# Mutational analysis of a nanobody modelled against a glycine cleavage system repressor

The target is a glycine cleavage system transcriptional repressor from Gammaproteobacteria, or possibly one domain of it.

Target sequence: MQHLVLTVIGADQTGLVKSLSEILNKNEANWLASNLSHLRGYFAGVIEVAVPESNLVSLTNELSNIVGLTVTTYLSNHVEAHQEQELEFVITGNDRRGIVQDLASVISHKGANIVSFVSTHQTAPNWGGELFHAVARVILPAGLSADVIVEALEQLASDIIVDVELDKAS

The site is largely a surface of β-strands, where the target's nonpolar Val90, Val135 and Ile161 lie alongside His133 and the acidic Glu88, Asp163 and Glu165. It extends to a helix bearing Glu154 and a loop bearing Trp127 and Leu131. The binder is a 117-residue nanobody.

Starting binder sequence: EVQLVESGGGLVQPGGSLRLSCAASGGFSGRDFIGWFRQAPGKEREFVAAISVRTGKTAYADSVKGRFTISADNSKNTAYLQMNSLKPEDTAVYYCAKADYSLKIDWGQGTLVTVSS

Folding the sequences together gives this model.
């Protein structure tokens, strides 16, 4: 079995997941982990797939020919093998330009790695108000405490709140 | 769906005080954030304040720091905005919002605050 990471993007329409799953099944491929979303009229995301090596070329060709989706495939050589602490940061506050860049820069400067970032920009239906709200999962290098990152993030602005939730795998 | 109901708005003279309340129909959880926003007629919306229910951390817009205080009372499922030293520029409809760790945001319907002589 070979492991692939797929990226997908296309205009939102019905049946995109069904079409992807049918092509995977035809090639004896397994749909493993995935993260897919609808944003601003587009369907996009990433899919981890396991496929028999003998079907790799066939699968890649069929994926490249899907109507309505652009699919890119990447062979994965990564081996999961470390005990780093993973934390969940929850950021809430005033929605302003540059907030995501500021957050990412602080985290990266401290040597931490963002492994998931999910944010929403919601407008209140009745009056148009906007709230920035995001959840970031971050891996800390050994010896770095979450407090260091929280303090740095909170110094960015007085109009955001940064909470930390310890998310230790059991 | 959670419903948020604001109350406590009204007419007040400059320099006066009001306390706004935001009651949540499902209550608050330890993973909630409560925020207050406002919009004056013909103006853009403005962030006012937010609080984390879990940590008690607060955030304020510069325009209200030192005059407004946000708080939450979990036993009453209510967040409060204490507004002191009110100015005519504080005249607006005030809205509360509740956000949680699942990225769900619920919005209130607003309460009018008028600051005038």
């Amino acid at each position: 079995m070979q492991h692939l990471v797929l990226t997908v993007i296309g205009a939102d329409q019905t049946g995109l997941v069904k079409s992807l799953s049918e092509i995977l099944n035809k090639n004896e491929a397994n749909w493993l982990a995935s993260n897919l979303s609808h944003l601003r009229g587009y369907f996009a995301g990433v899919i981890e797939v396991a496929v028999p090596e003998s079907n790799l070329v066939s699968l890649t060709n069929e994926l490249s020919n899907i109507v309505g989706l652009t699919v890119t495939t990447y062979l994965s050589n990564h081996v999961e093998a470390h005990q780093e602490q993973e934390l969940e940061f929850v950021i809430t506050g005033n929605d302003r330009r540059g907030i995501v860049q500021d957050l990412a820069s602080v985290i990266s400067h401290k040597g931490a790695n963002i492994v998931s970032f999910v944010s929403t920009h919601q407008t209140a239906p009745n009056w148009g108000g906007e709230l920035f709200h995001a959840v970031a999962r971050v891996i800390l290098p050994a010896g770095l405490s979450a407090d260091v990152i929280v303090e740095a993030l909170e110094q960015l602005a007085s109009d955001i709140i940064v909470d930390v939730e310890l998310d230790k795998a059991s | 769906e959670v419903q948020l109901v604001e109350s406590g708005g009204g007419l007040v003279q400059p320099g006066g005080s009001l306390r706004l309340s935001c009651a949540a129909s499902g209550g608050f959880s330890g993973r909630d954030f409560i925020g207050w926003f406002r919009q004056a007629p013909g103006k853009e919306r403005e962030f006012v304040a937010a609080i984390s229910v879990r940590t008690g951390k607060t955030a304020y817009a510069d325009s209200v720091k030192g005059r407004f205080t946000i708080s939450a009372d979990n036993s009453k499922n209510t967040a409060y905005l204490q507004m002191n030293s009110l100015k005519p520029e504080d005249t607006a409809v005030y809205y509360c919002a509740k956000a949680d760790y699942s990225l769900k945001i619920d919005w209130g319907q607003g309460t009018l605050v008028t600051v005038s002589s």

All structures and outcomes here are computed, so every statement about binding is a prediction from a modelled interface. Each candidate is built on and compared with the reference, the best design up to that point. Numbering is sequential along each chain and follows no antibody scheme.

## p.Arg31Tyr

With p.Arg31Tyr, predicted binding is reduced. In the reference, Arg31 of the binder's CDR1 forms a salt bridge with target Glu165. The candidate cannot be docked reliably, so the contacts of tyrosine are unknown, but the loss of a positive charge beside an acidic surface is a plausible cause.

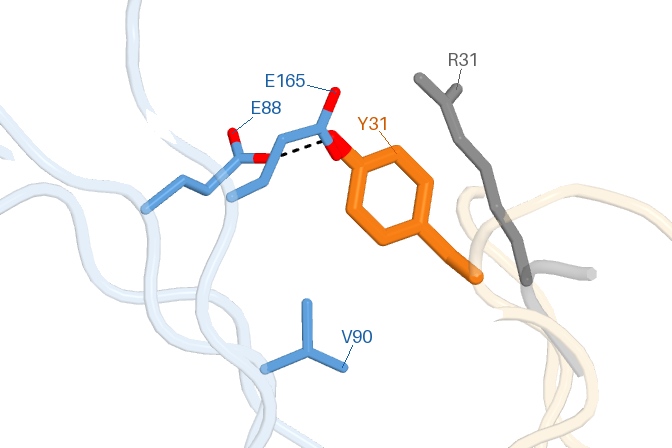
Close-up of p.Arg31Tyr with target Glu88, Val90 and Glu165, showing the old side chain in gray, the new one in orange and target residues in blue. These views use one predicted model apiece and draw its polar contacts as dashes; a bond that most other predictions lack is treated as absent in the text.

## p.Leu103Trp

The CDR3 mutation p.Leu103Trp ranks far lower. Leucine rests against target Val118, Thr120, His133, Ala134 and Val135, whereas the tryptophan candidate yields no trustworthy complex. The double ring may be too bulky for this patch.

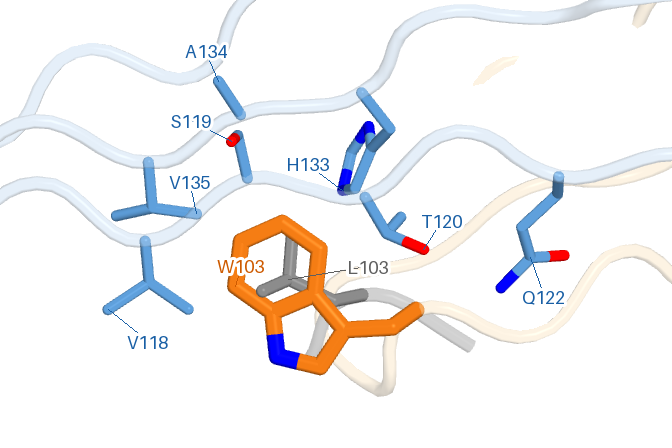
Position 103 in p.Leu103Trp, with target Val118, Thr120, His133 and Val135 among the residues drawn.

## p.Thr58Ser

The mutation p.Thr58Ser leaves predicted binding essentially unchanged, and the reference stays. Threonine and serine alike only graze target Ile161 from CDR2, so the missing methyl group appears to matter little.

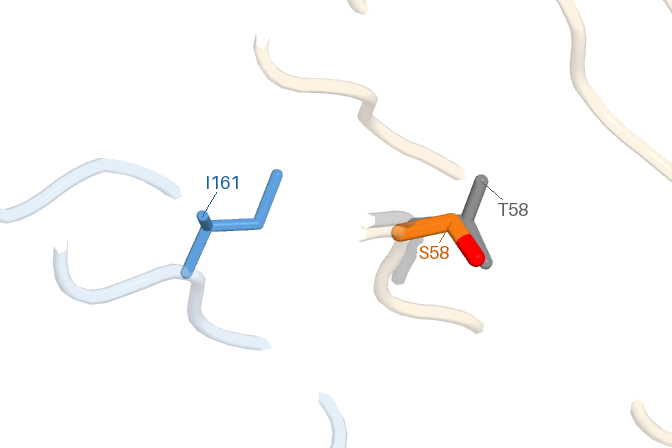
The p.Thr58Ser mutation beside target Ile161.

## p.Arg54Ser + p.Ile105Gln

Together, p.Arg54Ser + p.Ile105Gln are predicted to be severely damaging. In the reference, binder Arg54 hydrogen-bonds to the backbone of target Val164, while binder Ile105 lies against target Gln122 and Leu131. The candidate's binding geometry is uncertain, and this comparison cannot divide the loss between the mutations.

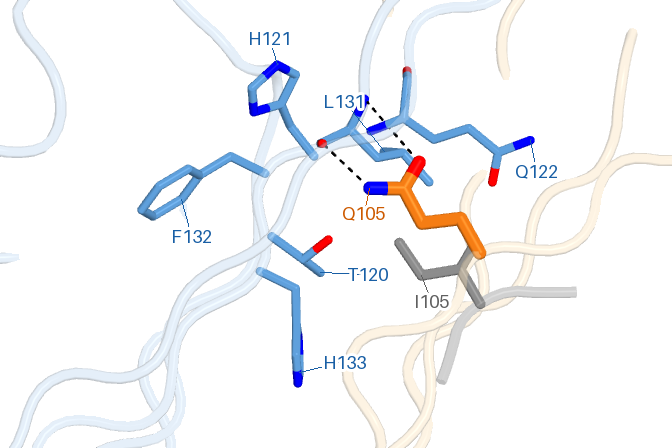
The p.Ile105Gln mutation, with target Thr120, Gln122, Leu131 and His133 among the residues drawn.

## p.Ile105His

The prediction for p.Ile105His is level with the reference, which is retained. Histidine keeps the CDR3 contacts with target Gln122 and Leu131, adds a hydrogen bond to target Thr120 and bonds through its backbone to Gln122. Binder Trp107 meanwhile loses touch with target Leu131, so gains and losses may cancel.

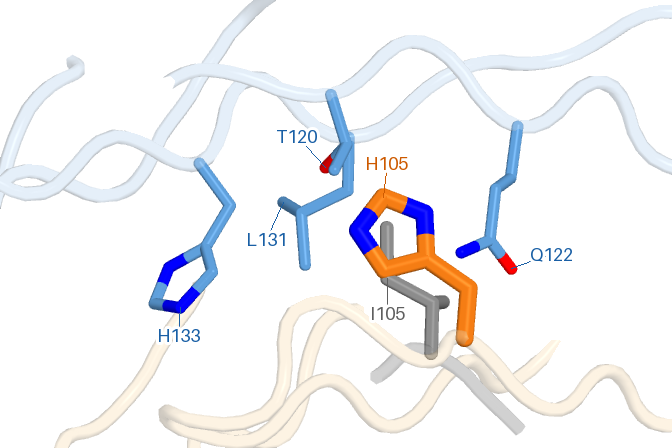
Close-up of p.Ile105His with target Thr120, Gln122, Leu131 and His133.

## p.Asp100Glu + p.Ile105Gln

The candidate carrying p.Asp100Glu + p.Ile105Gln comes out ahead in the prediction and becomes the reference. Binder Glu100 keeps the bond that aspartate makes through its backbone to target His133. Binder Gln105 still lies against target Leu131 and now hydrogen-bonds to that residue's backbone, which an isoleucine side chain cannot do. Its packing on target Gln122 gives way to a bond from its own backbone.

Elsewhere, binder Tyr101 gains a hydrogen bond to target Glu88, and binder Phe47 and Ala97 reach target Leu131 as binder Trp107 leaves it. Binder Arg45 loses its salt bridge with target Glu130. Neither mutation can be credited alone, but the acceptance of Gln105 here casts suspicion on p.Arg54Ser in the earlier pair.

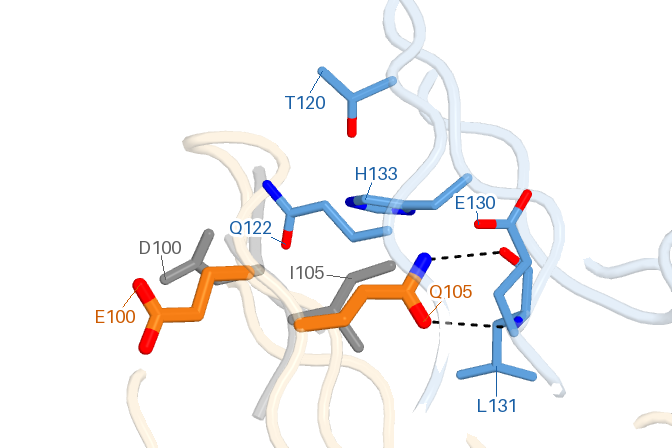
The p.Asp100Glu + p.Ile105Gln pair with target Thr120, Gln122, Glu130, Leu131 and His133.

## p.Ala99Gly + p.Leu103Phe

Predicted binding falls sharply with p.Ala99Gly + p.Leu103Phe. Binder Ala99 touches target His133, whereas glycine holds no lasting contact. Binder Phe103 meets target Val118, Thr120, His133 and Val135, but lacks leucine's contacts with Ser119 and Ala134 and its backbone bond to Thr120. The recently gained contacts of binder Phe47, Ala97 and Tyr101 also disappear, suggesting a wider disturbance around CDR3.

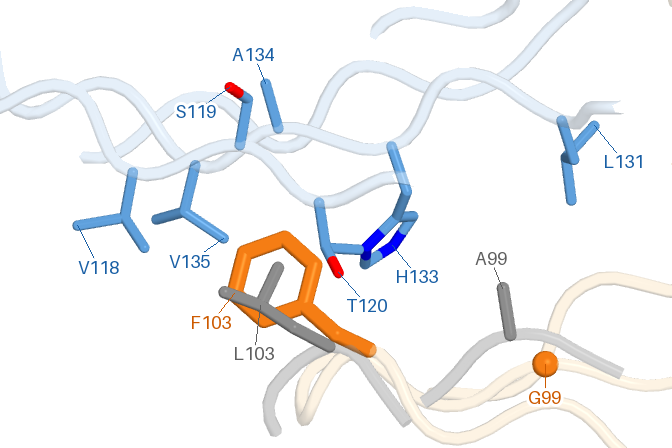
Close-up of p.Ala99Gly + p.Leu103Phe, including target Val118, Thr120, Leu131, His133 and Val135.

## p.Leu103Phe

On its own, p.Leu103Phe is predicted to strengthen binding, and this candidate becomes the reference. The ring covers target Val118, Ser119, Thr120, His133 and Ala134, as leucine does, and extends to Val135, although the backbone bond to Thr120 is no longer seen. Binder Arg31 gains a salt bridge with target Glu88, and binder Asp62 a hydrogen bond to target Ser158.

Phenylalanine seems to fill the patch better than leucine without the excess bulk of tryptophan. The result also assigns the preceding loss to p.Ala99Gly, at least alongside Phe103, perhaps because glycine removes a supporting methyl group and loosens the loop.

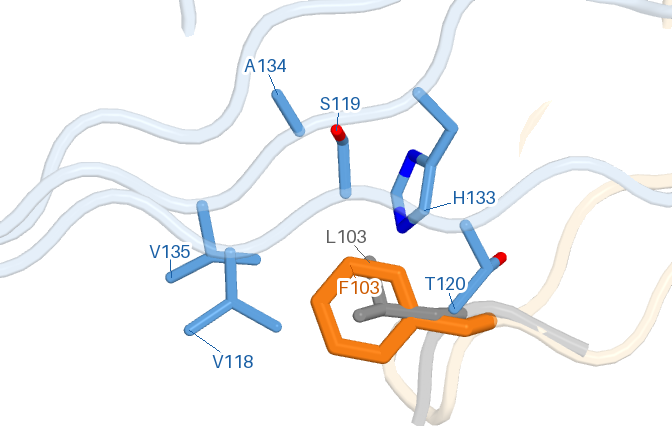
The p.Leu103Phe mutation with target Val118, Ser119, Thr120, His133, Ala134 and Val135.

## p.Ala99Gln

The mutation p.Ala99Gln is predicted to be tolerated without benefit and is not kept. Glutamine touches target Leu131 and His133, just as alanine does in the current reference. Binder Ala97 loses target Leu131, and binder Phe103 loses target Ala134. Position 99 appears to need a side chain, with some latitude in size.

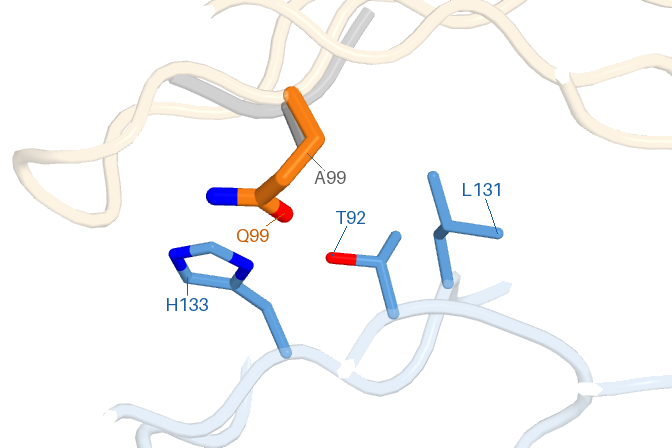
Close-up of p.Ala99Gln with target Thr92, Leu131 and His133.

## p.Thr58Ile

With p.Thr58Ile, the candidate ranks about the same, leaving the reference in place. Isoleucine, like threonine and serine, makes only glancing contact with target Ile161. Added hydrophobicity presumably offers little where a side chain is so marginally engaged.

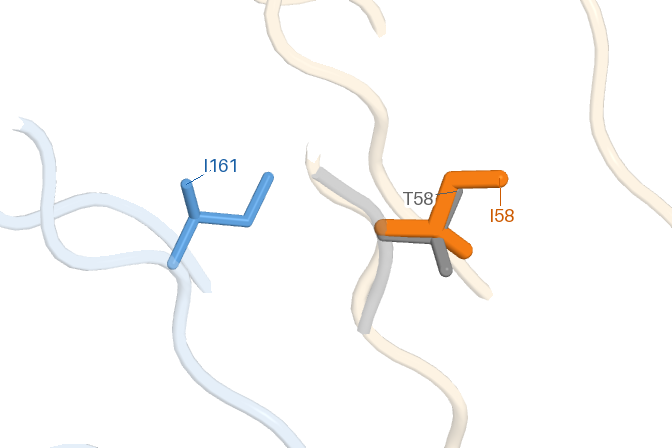
The p.Thr58Ile mutation beside target Ile161.

## p.Phe33His

The CDR1 mutation p.Phe33His comes out behind in the prediction. Phenylalanine spans target Val90, Thr92, His133, Ile161 and Asp163. Histidine still rests on Val90, Thr92 and Ile161 and hydrogen-bonds to Thr92 and Asp163, but no longer reaches His133. Several neighbouring contacts also shift. The new polar bonds apparently fail to repay the loss of a larger nonpolar ring on this partly hydrophobic surface.

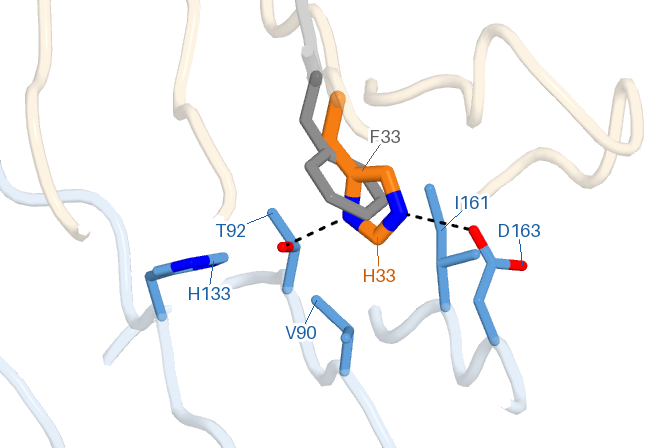
Close-up of p.Phe33His with target Val90, Thr92, His133, Ile161 and Asp163.

## p.Arg31Tyr + p.Thr55Ala

The combination p.Arg31Tyr + p.Thr55Ala ranks far lower. In the reference, binder Arg31 pairs with target Glu88 and Glu165, and binder Thr55 touches and hydrogen-bonds to target Asp163. No dependable complex emerges, but the mutations remove the charge and the hydroxyl suited to these acids. Since p.Arg31Tyr is already unfavorable in the starting design, the share of p.Thr55Ala is unknown.

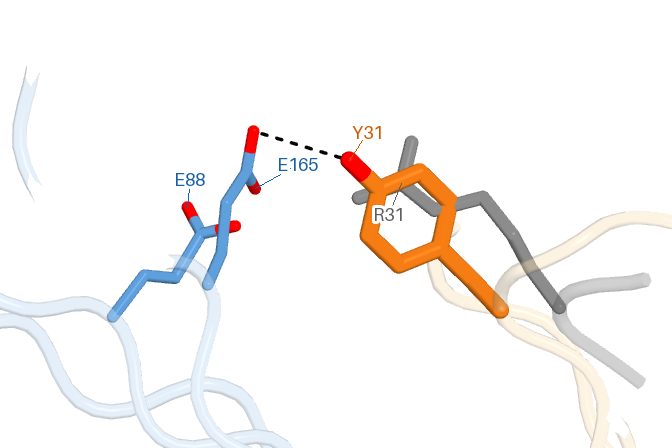
The p.Arg31Tyr mutation with target Glu88 and Glu165.

## p.Ala59Phe

The mutation p.Ala59Phe is predicted to weaken binding greatly. The small CDR2 alanine sits against target Asp159, Ile160 and Ile161. The candidate cannot be placed with confidence, so crowding by the ring is a reasonable inference rather than an observed clash.

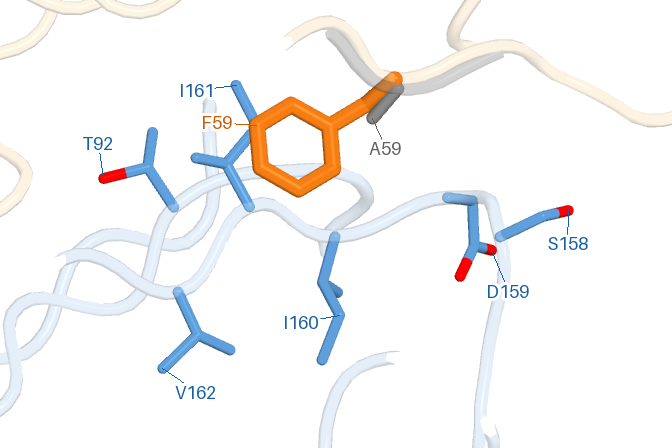
The p.Ala59Phe variant laid onto the reference pose, with target Asp159, Ile160 and Ile161 among the residues drawn.

## p.Lys57Val

For p.Lys57Val, predicted binding is greatly reduced. From CDR2, lysine lies along target Ile161, forms a salt bridge with Glu154 and hydrogen-bonds to the backbone of Val162. The candidate's orientation on the target is unresolved, but a short, uncharged valine side chain could supply neither polar interaction.

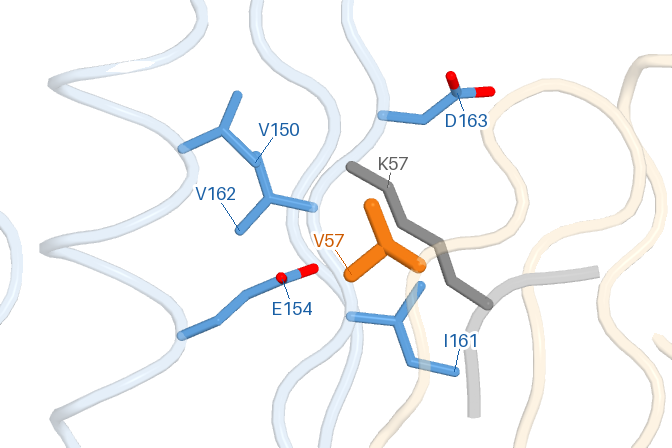
Close-up of p.Lys57Val with target Val150, Glu154, Ile161, Val162 and Asp163.

## p.Phe33Met + p.Tyr101Arg

The pair p.Phe33Met + p.Tyr101Arg comes out far behind in the prediction. Of the broad surface covered by binder Phe33, methionine retains only target Thr92. Binder Arg101 forms salt bridges with target Glu88 and Glu165 and keeps Val135, but gives up tyrosine's contact with Val90. Binder Phe47 and Ala97 also lose target Leu131. The new charge pairs seem unable to offset the lost aromatic packing, although the individual effects are not separated.

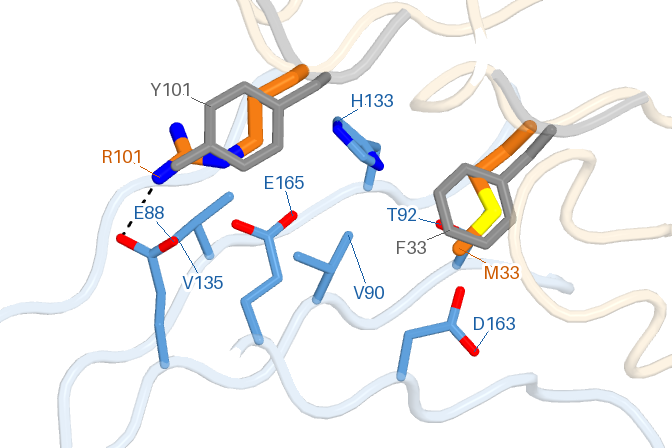
The p.Phe33Met + p.Tyr101Arg pair, including target Glu88, Val90, Thr92, Val135 and Glu165.

## p.Gly35Leu

The CDR1 mutation p.Gly35Leu is predicted to be advantageous and is carried forward. Glycine scarcely reaches target Leu131, whereas leucine settles against Thr92, Gly93 and Leu131, probably filling vacant space with nonpolar surface. Binder Gln39, Ala50 and Gln105 gain contacts with target Trp127, Ile161 and Gln122, respectively. Binder Phe47 and Ala97 relinquish target Leu131, and binder Ala59 loses target Ile161.

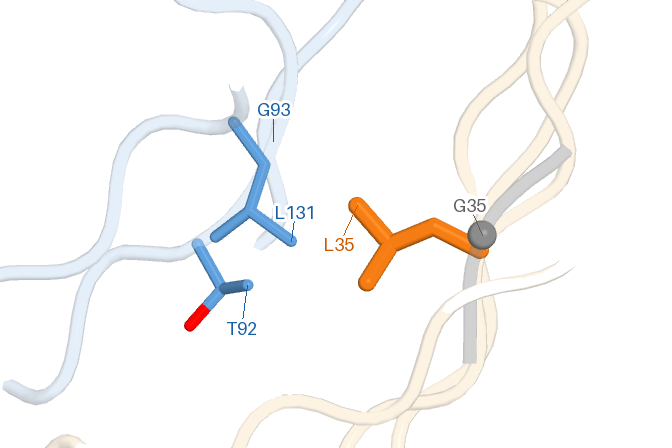
Close-up of p.Gly35Leu with target Thr92, Gly93 and Leu131.

## The resulting design

The best design carries p.Gly35Leu + p.Asp100Glu + p.Leu103Phe + p.Ile105Gln. It ranks far higher than the starting nanobody, and its interface is predicted with confidence.

Final binder sequence: EVQLVESGGGLVQPGGSLRLSCAASGGFSGRDFILWFRQAPGKEREFVAAISVRTGKTAYADSVKGRFTISADNSKNTAYLQMNSLKPEDTAVYYCAKAEYSFKQDWGQGTLVTVSS

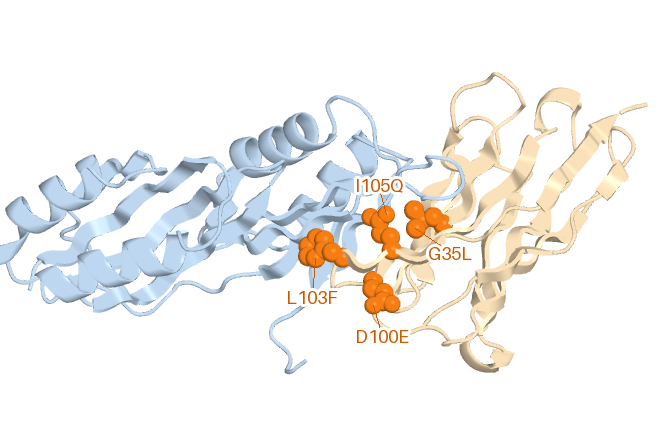
The whole final complex, with the target in pale blue, the binder in pale orange and side chains that differ from the start as orange spheres.

## What the predictions favor

Across the target's strands, the predictions favor nonpolar side chains matched to the available space. Binder Phe33 covers the area around target Val90 and Ile161, Phe103 the patch from target Val118 to Val135, and Leu35 the space beside target Leu131. Binder Tyr101 combines packing with a hydrogen bond to target Glu88, and Gln105 is favored together with Glu100. The framework's Phe37, Arg45, Tyr95 and Trp107 surround target Trp127, although none is tested by mutation.

The target's acidic residues appear to call for positive charges and hydrogen-bond donors. The clearest cases are binder Arg31 facing target Glu88 and Glu165, and binder Lys57 facing target Glu154. Binder Arg54 and Thr55, near target Glu165 and Asp163, also look worth keeping, though each is changed only in a pair.

The predictions disfavor removing these charges, replacing binder Phe33 with histidine, and placing phenylalanine at binder position 59, tryptophan at 103 or glycine at 99. Position 58 is indifferent to the substitutions tried. New hydrogen bonds or salt bridges do not ensure a higher rank, particularly when aromatic packing is lost in exchange.